Designing a minibinder against a DUF1499 domain-containing protein

The target is a DUF1499 domain-containing protein from Flavobacteriales: MPNDLGVSSDGQLKLPPSTPNCISSQASIEDKEHYMQPWTYDDPKETMQKLVQCIDEFGDTEIILSEDNYIQAVFTTGWMRWKDDVEFYLDSTNKLVHFRSASRIGYGDHGVNRKRMERLKELYNN

The starting minibinder is: QNYPFAEYFSDEELKEMFIKLFAEFLKRNGKGGKSEEEAQEILDKILEDKSPEERMALFVALIKKLAAQ

This is the structural model for those sequences.
């Protein structure tokens, strides 16, 4: 488990690494390799409950930490059973759901982290 | 430690390589001609409780054994 996950006092998840195996809603919008648009929310408690439901429905997941505005989960993927770290953070100032989805090892992820966040967005909007 | 194969091959490609190499390993070690399906069944049982790091280490070890003959 990486020791550098979490949310800074400024409400920031870790920046993406130089490798393309990370998707971040807080990366620069010009960083098309890493950037994906954050989602929106209205009520933080309902949103946190919805995020937990989405993670559980996605399958092959484990929630490591769940706080009032932050989730850290591990997603297992593929035949190799790769472990990827997914975080959600609720920004109360702008009413945004921020996220970071990152592979633990390797350079590339063959699009897995972006596909994961696209599928989670679909679940979230249902 | 270093997993260069993950940089160049998708999960599906790594799966196929592992199965093919394992089938070749079985053939060389007197197990007869196992189909890739039979090799996969045996390999899945061996790997059932292994982490990704352990699976990759076994993959590398398999490559080294085949290369050494």
């Amino acid at each position: 488990m990486p020791n550098d996950l979490g949310v800074s006092s400024d409400g920031q998840l870790k920046l993406p690494p130089s490798t393309p195996n990370c998707i971040s809603s807080q990366a620069s919008i010009e960083d098309k390799e890493h950037y994906m648009q954050p989602w929106t929310y209205d009520d933080p408690k309902e949103t946190m409950q919805k995020l937990v439901q989405c993670i559980d429905e996605f399958g092959d997941t484990e929630i490591i930490l769940s706080e009032d505005n932050y989730i850290q989960a591990v997603f297992t993927t593929g035949w190799m059973r790769w472990k990827d770290d997914v975080e959600f953070y609720l920004d109360s100032t702008n009413k945004l759901v921020h996220f970071r989805s990152a592979s633990r090892i390797g350079y590339g992820d063959h699009g897995v982290n972006r596909k994961r966040m696209e599928r989670l967005k679909e679940l979230y909007n249902n | 430690q270093n997993y260069p194969f993950a940089e160049y091959f998708s999960d599906e490609e790594l799966k196929e390589m592992f199965i093919k190499l394992f089938a070749e390993f079985l053939k060389r070690n007197g197990k007869g001609g196992k189909s890739e399906e039979e090799a996969q069944e045996i390999l899945d049982k061996i790997l059932e409780d292994k982490s990704p790091e352990e699976r990759m280490a076994l993959f590398v070890a398999l490559i080294k054994k085949l290369a050494a003959q």

All structures here are computed, and each change in binding reflects a model's prediction of the interface rather than a measurement.

What happens when the binder takes E7I in an early loop, D44R in helix 2 and R55F in helix 3?

Prediction: The mutant is computed to be strongly unfavorable, with no reliable bound arrangement. In the starting design, E7 rests against target G106 and Y107, while D44 hydrogen bonds to target W79 and R55 to its backbone. Phenylalanine cannot replace arginine's side-chain bond, and D44R reverses a charge, so either may contribute. The starting design remains the running best.

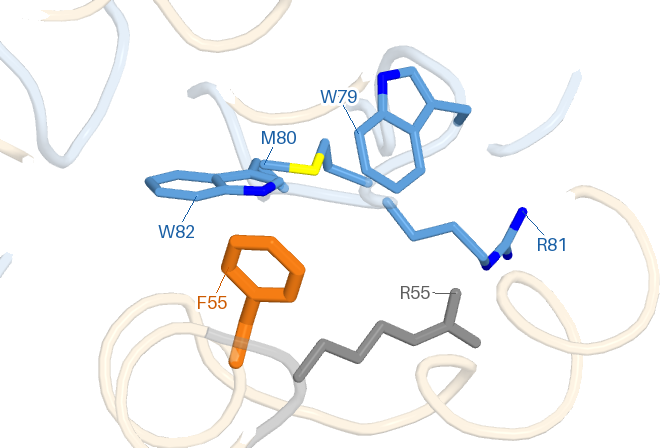
R55F is shown near target W79, M80, R81 and W82, with the old side chain gray, the new one orange and target residues blue. These views use one predicted model apiece and draw its polar contacts as dashes; the text goes by what most predictions agree on, which may be fewer bonds.

How does the binder respond to Y8F in the early loop and P52A in helix 3?

Prediction: This pair is predicted to be advantageous and becomes the running best. Neither residue at position 8 holds a steady target contact. P52 lies against target R81 and W82, whereas A52 keeps only W82, which binder L14 now also reaches. Removing the proline ring may let the helix settle differently, though the two substitutions are not separated.

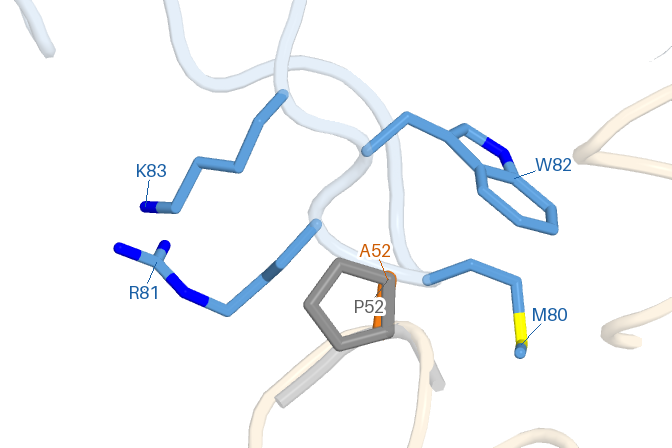
P52A is shown with target M80, R81, W82 and K83.

What about two tyrosines, D11Y in helix 1 and R55Y in helix 3?

Prediction: They are predicted to be severely damaging, and the model cannot place the binder with confidence. Binder D11 hydrogen bonds to target W82 and to the backbone of W79 and M80. A small carboxylate can gather several donors at once, which a bulky ring probably cannot. R55's backbone contact is also at stake.

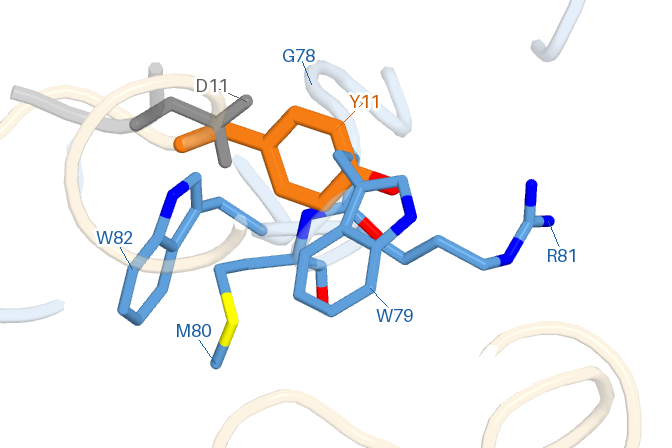
D11Y, laid onto the earlier design's pose, is shown with target G78, W79, M80, R81 and W82.

How do D11F in helix 1 and A52W in helix 3 fare?

Prediction: The computed effect is highly unfavorable, with no dependable complex. Phenylalanine has no polar group to take over D11's hydrogen bonds. Tryptophan also puts a large ring where binder A52 sits against target W82, so crowding may add to the loss.

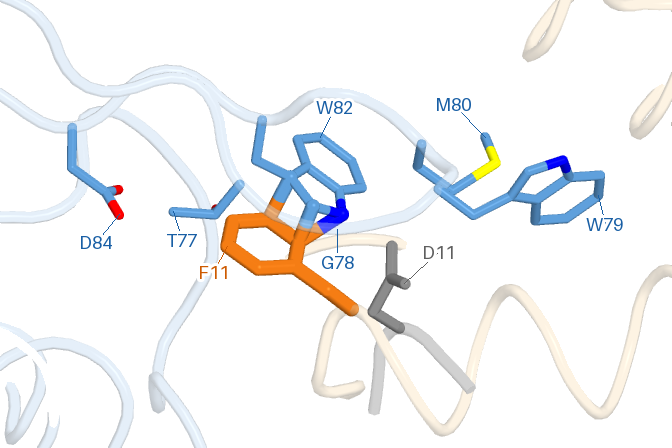
D11F is shown with target T77, G78, W79, M80, W82 and D84.

What follows from D11K in helix 1 with D44A in helix 2?

Prediction: This mutant is computed to be very unfavorable, and its placement is uncertain. Both binder aspartates accept hydrogen bonds from the target, around W79. Lysine is a donor and alanine's side chain cannot bond at all, so two polar anchors are probably lost together.

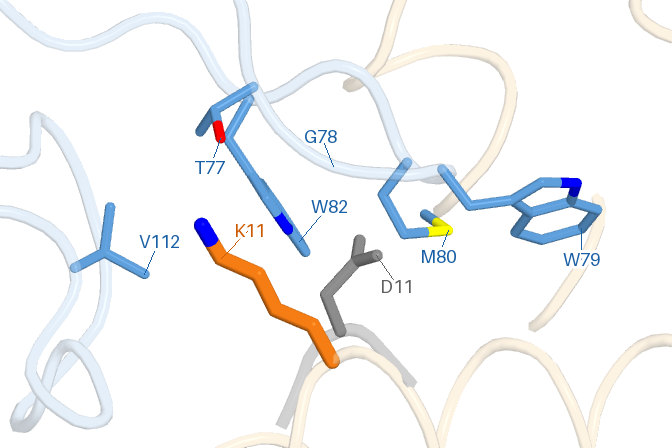
D11K, overlaid on the earlier pose, appears with target T77, G78, W79, M80, W82 and V112.

What if helix 1 carries K15R and F18W?

Prediction: Heavy damage is predicted, leaving no convincing binding mode. Binder K15 and F18 both press on target W79. The substitutions preserve charge and aromatic character but add bulk, which suggests that space around this tryptophan is limited.

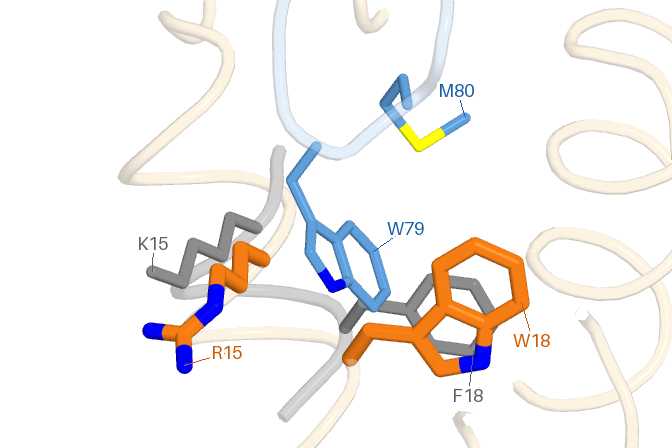
F18W and K15R are shown with target W79 and M80.

What comes of D44E in helix 2 and S51D in the loop after it?

Prediction: The mutant is computed to be favorable and is the new running best. E44 keeps the hydrogen bond to target W79 and, being one carbon longer, also packs against it. S51 only grazes target M80, while D51 also brushes R81 and K83, whose positive charges may suit it. Next door, binder A52 gains backbone-to-backbone hydrogen bonds with target M80 and R81. Either substitution could supply the benefit.

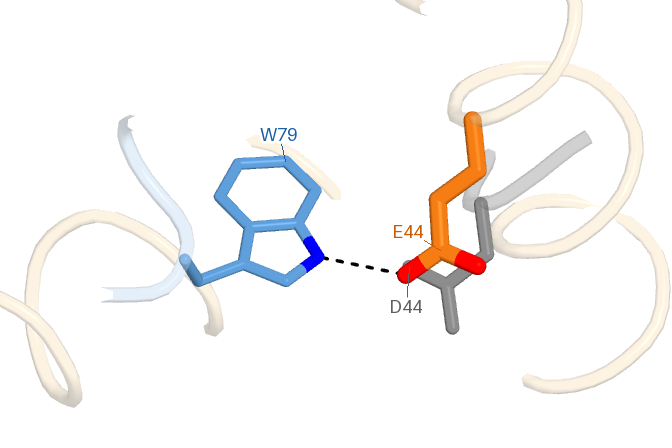
D44E is shown beside target W79.

How does the design take D11N in helix 1 and D51V in the loop before helix 3?

Prediction: The pair is predicted to be badly damaging, with no trustworthy docking. Asparagine is about the size of aspartate but swaps an acceptor oxygen for a donor group, which may upset D11's bonds to the target backbone and W82. Valine also removes the charge near target R81 and K83, so D11N cannot be blamed alone.

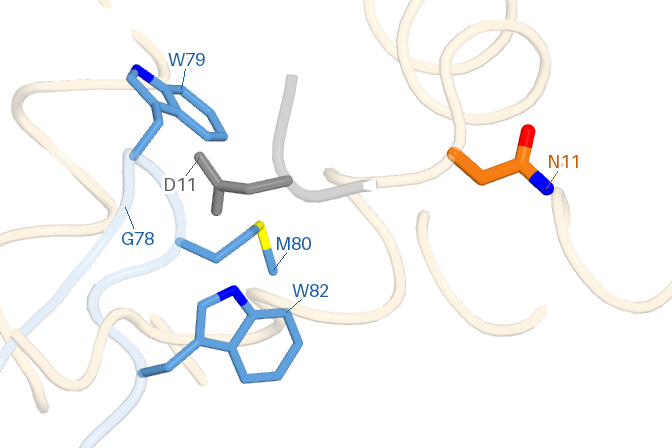
D11N, placed on the earlier pose, is shown with target G78, W79, M80 and W82.

What is the effect of Y3K near the N-terminus, K15W in helix 1 and M56F in helix 3?

Prediction: Together they are computed to be sharply unfavorable, and no clear pose emerges. Binder Y3 leans on target I105, K15 on W79, and M56 on M80 and W82. A charge replaces the first contact and rigid rings replace two flexible chains, any of which could spoil the fit.

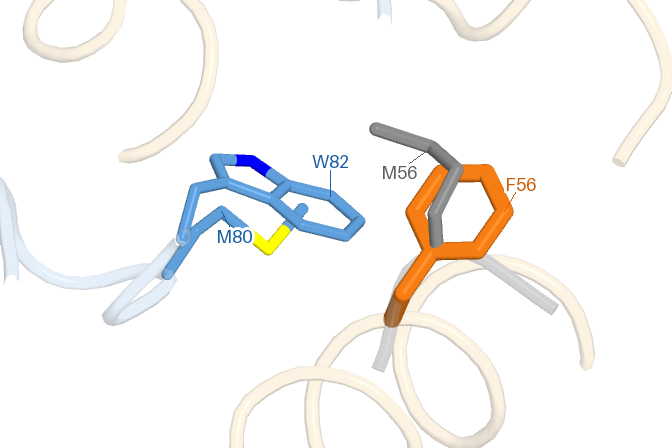
M56F is shown with target M80 and W82.

Where do F18E in helix 1 and D51K before helix 3 lead?

Prediction: A large unfavorable change is computed, without a reliable complex. Glutamate puts a charge where binder F18 offers target W79 a nonpolar ring. Lysine at 51 would bring positive charge toward target R81 and K83, a plausible second cost.

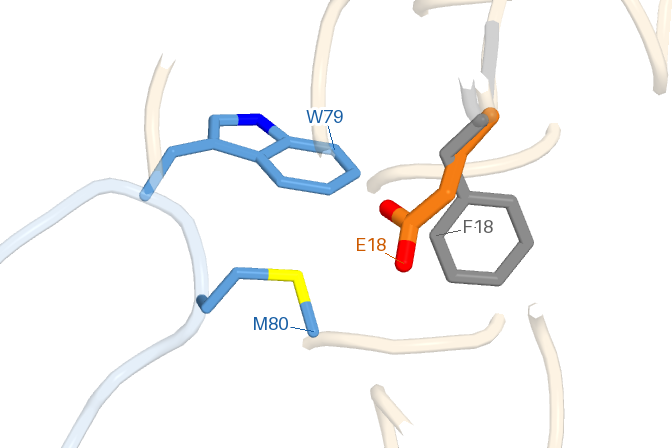
F18E, laid onto the earlier pose, is shown with target W79 and M80.

What happens with E7D and F9R in the early loop, plus D11L in helix 1?

Prediction: The trio is predicted to be very damaging, leaving the binder's position unresolved. E7 touches target Y107, and F9 bonds to target H110 through its backbone, which arginine could in principle preserve. Leucine's inability to make D11's hydrogen bonds is the simplest explanation, though not an isolated one.

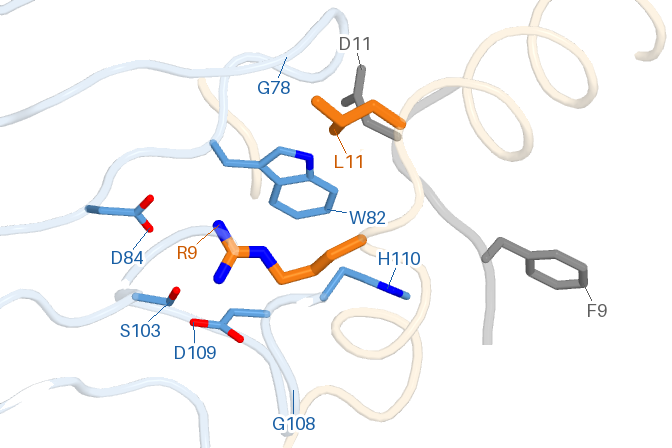
F9R and D11L, set on the earlier pose, appear with target G78, W82, D84, S103, G108, D109 and H110.

How do Y3V near the N-terminus and E44I in helix 2 perform?

Prediction: This mutant is computed to be strongly unfavorable and lacks a dependable pose. Valine has less reach than binder Y3 toward target I105. Isoleucine might still pack on target W79, but it cannot supply E44's hydrogen bond.

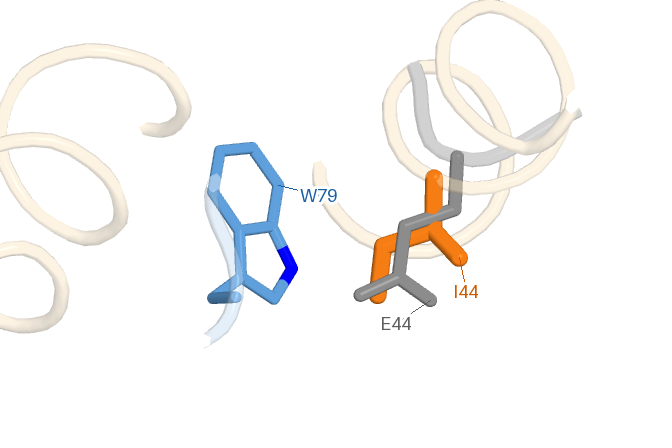
E44I, overlaid on the earlier pose, is shown with target W79.

What results from A6M and E7M in the early loop, with L14W in helix 1?

Prediction: The combination is predicted to be advantageous and takes over as the running best. W14 meets target M80 and W82 as leucine did, but with a broader surface that may suit these nonpolar side chains. M7 trades packing on target Y107 for a backbone-to-backbone hydrogen bond with it, and rests on G106. Binder S10, D11 and F18 gain packing on target H110, W82 and M80, respectively.

There are losses too. M6 gives up alanine's contacts with target W82 and H110, binder Y3 leaves target I105, and binder M56 leaves target M80. The gain belongs to the set as a whole.

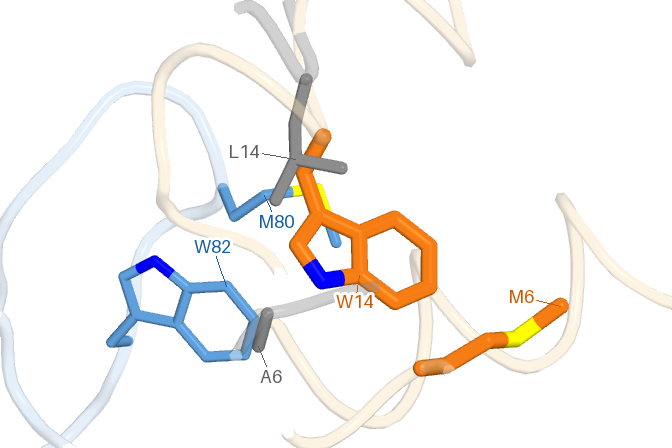
L14W and A6M are shown with target M80 and W82.

What about F9Y in the early loop and F18R in helix 1?

Prediction: Severe damage is predicted, and the model finds no convincing arrangement. Binder F9 only skims target H110, whereas F18 now lies against both W79 and M80. Placing a charged arginine on that nonpolar patch seems the likelier cause.

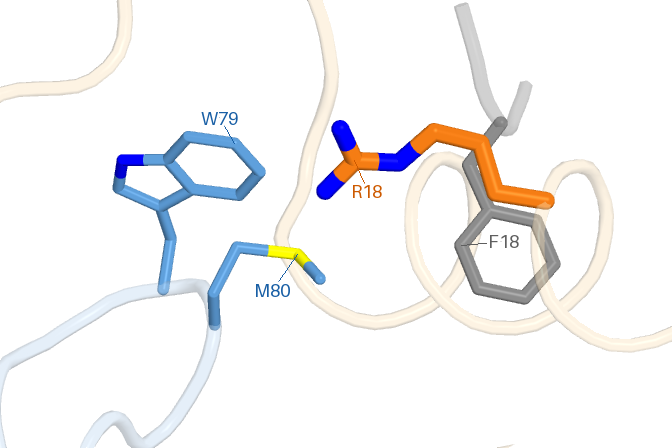
F18R is shown with target W79 and M80.

How does the binder handle two leucines, K15L in helix 1 and E44L in helix 2?

Prediction: They are computed to be highly unfavorable, with no settled pose. Both original residues contact target W79. Leucine lacks lysine's reach and glutamate's hydrogen bond, so simply making this tryptophan's surroundings greasier does not appear to help.

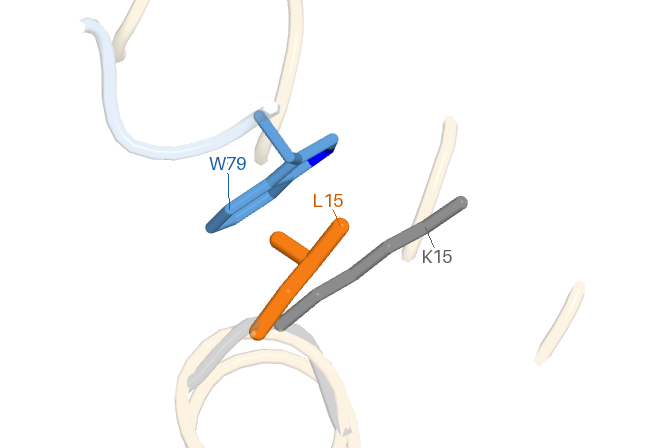
K15L, placed on the earlier pose, is shown beside target W79.

What do E44Y in helix 2 and K50F in the following loop do?

Prediction: The mutant is predicted to be greatly damaging, although it still yields a modelled complex. Y44 retains both the hydrogen bond and the packing with target W79, and F50 grazes target R81 much as lysine did. Farther away, binder D11 loses its bond to target W82, M7 exchanges its backbone bond with target Y107 for packing, and the contact with target H110 shifts from binder S10 to F9. These changes may matter, but the local contacts do not explain so large a drop.

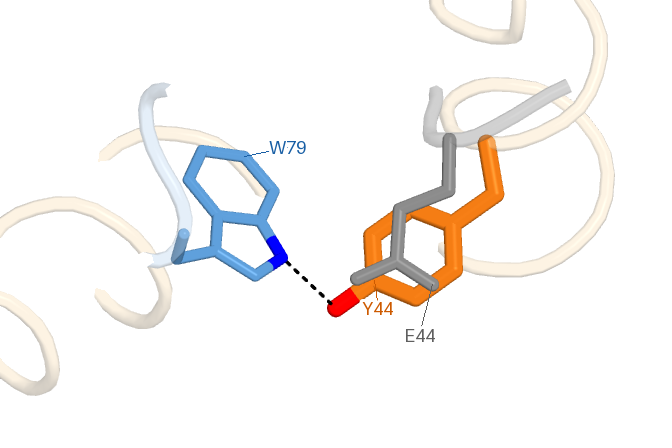
E44Y is shown beside target W79.

What follows from E44L in helix 2 with M56Q in helix 3?

Prediction: The computed outcome is very unfavorable, with the binder not reliably placed. Leucine again removes the side-chain bond to target W79, while glutamine puts a polar amide where binder M56 packs on target W82.

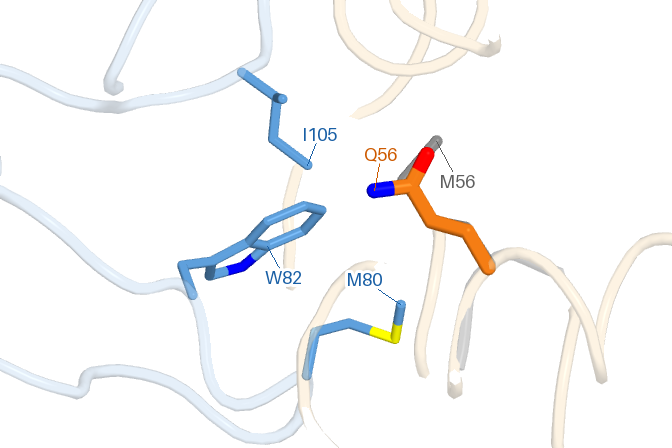
M56Q, laid onto the earlier pose, appears with target M80, W82 and I105.

How do F8Y, restoring the early loop's tyrosine, and D51Q before helix 3 fare?

Prediction: This pair is computed to be favorable and becomes the running best. D51, by now packing on target K83, gives way to a glutamine that packs on and hydrogen bonds to both R81 and K83. Reach may therefore matter more here than negative charge. Y8 keeps phenylalanine's contact with target Y107 and adds a backbone hydrogen bond to H110. Binder Y3 gains target T19 and Y107, while binder A52 loses packing on target M80.

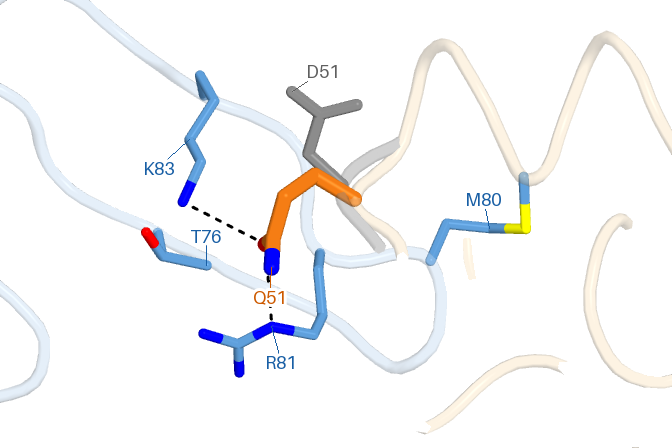
D51Q is shown with target T76, M80, R81 and K83.

What happens when helix 3 takes E53S and M56Q?

Prediction: The mutant is predicted to be damaging, so the running best stands. S53 loses glutamate's faint touch on target I105. M56 packs on target W82 and I105, but Q56 merely brushes M80 and I105, and binder Q51 loses its hydrogen bonds to target R81 and K83. The drop is smaller than with E44L and M56Q on an earlier design, hinting that E44L contributes to that loss.

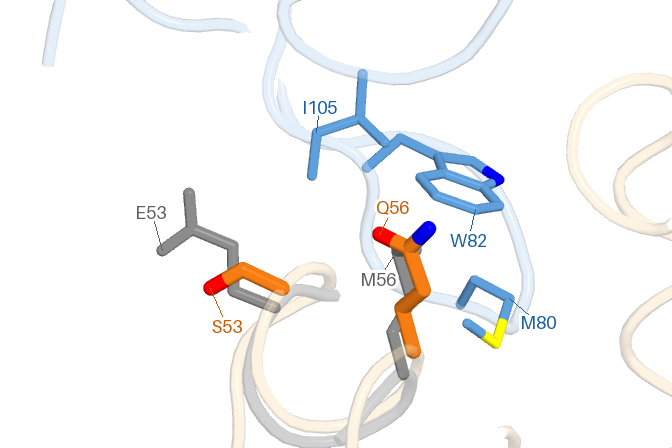
M56Q and E53S are shown with target M80, W82 and I105.

The overall best design carries A6M, E7M, L14W, D44E, S51Q and P52A, and its confidently modelled interface is predicted to be far more favorable than the starting one: QNYPFMMYFSDEEWKEMFIKLFAEFLKRNGKGGKSEEEAQEILEKILEDKQAEERMALFVALIKKLAAQ

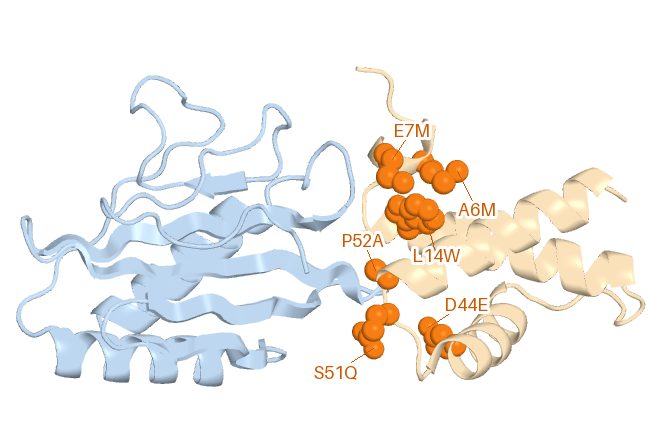
The whole final complex is shown with the target pale blue, the binder pale orange and side chains that differ from the start as orange spheres.

The predictions favor a binder that encloses target W79, M80 and W82 with both nonpolar packing and well-placed hydrogen bonds. At its center is binder D11, a small acceptor for W82 and the backbone of W79 and M80. Around target W79, they favor glutamate at 44, the long chain of K15, and nonpolar F18, L43 and L47. Against target M80 and W82, the preferred design has a broad ring at 14, a small alanine at 52 and a flexible methionine at 56. Binder R55 bonds to the backbone of target W79 and stays despite the like charge of nearby R81.

At the edges, the predictions favor a long polar glutamine at 51 for target R81 and K83, and an early loop in which Y3, M7 and Y8 meet target Y107 and Y8 bonds to H110. They disfavor mutants that replace D11 or R55, remove the carboxylate at 44, put charge at 18, add bulk at 15, 18 or 52, or make 56 polar. Because every mutant combines substitutions, these preferences are inferences from groups of changes.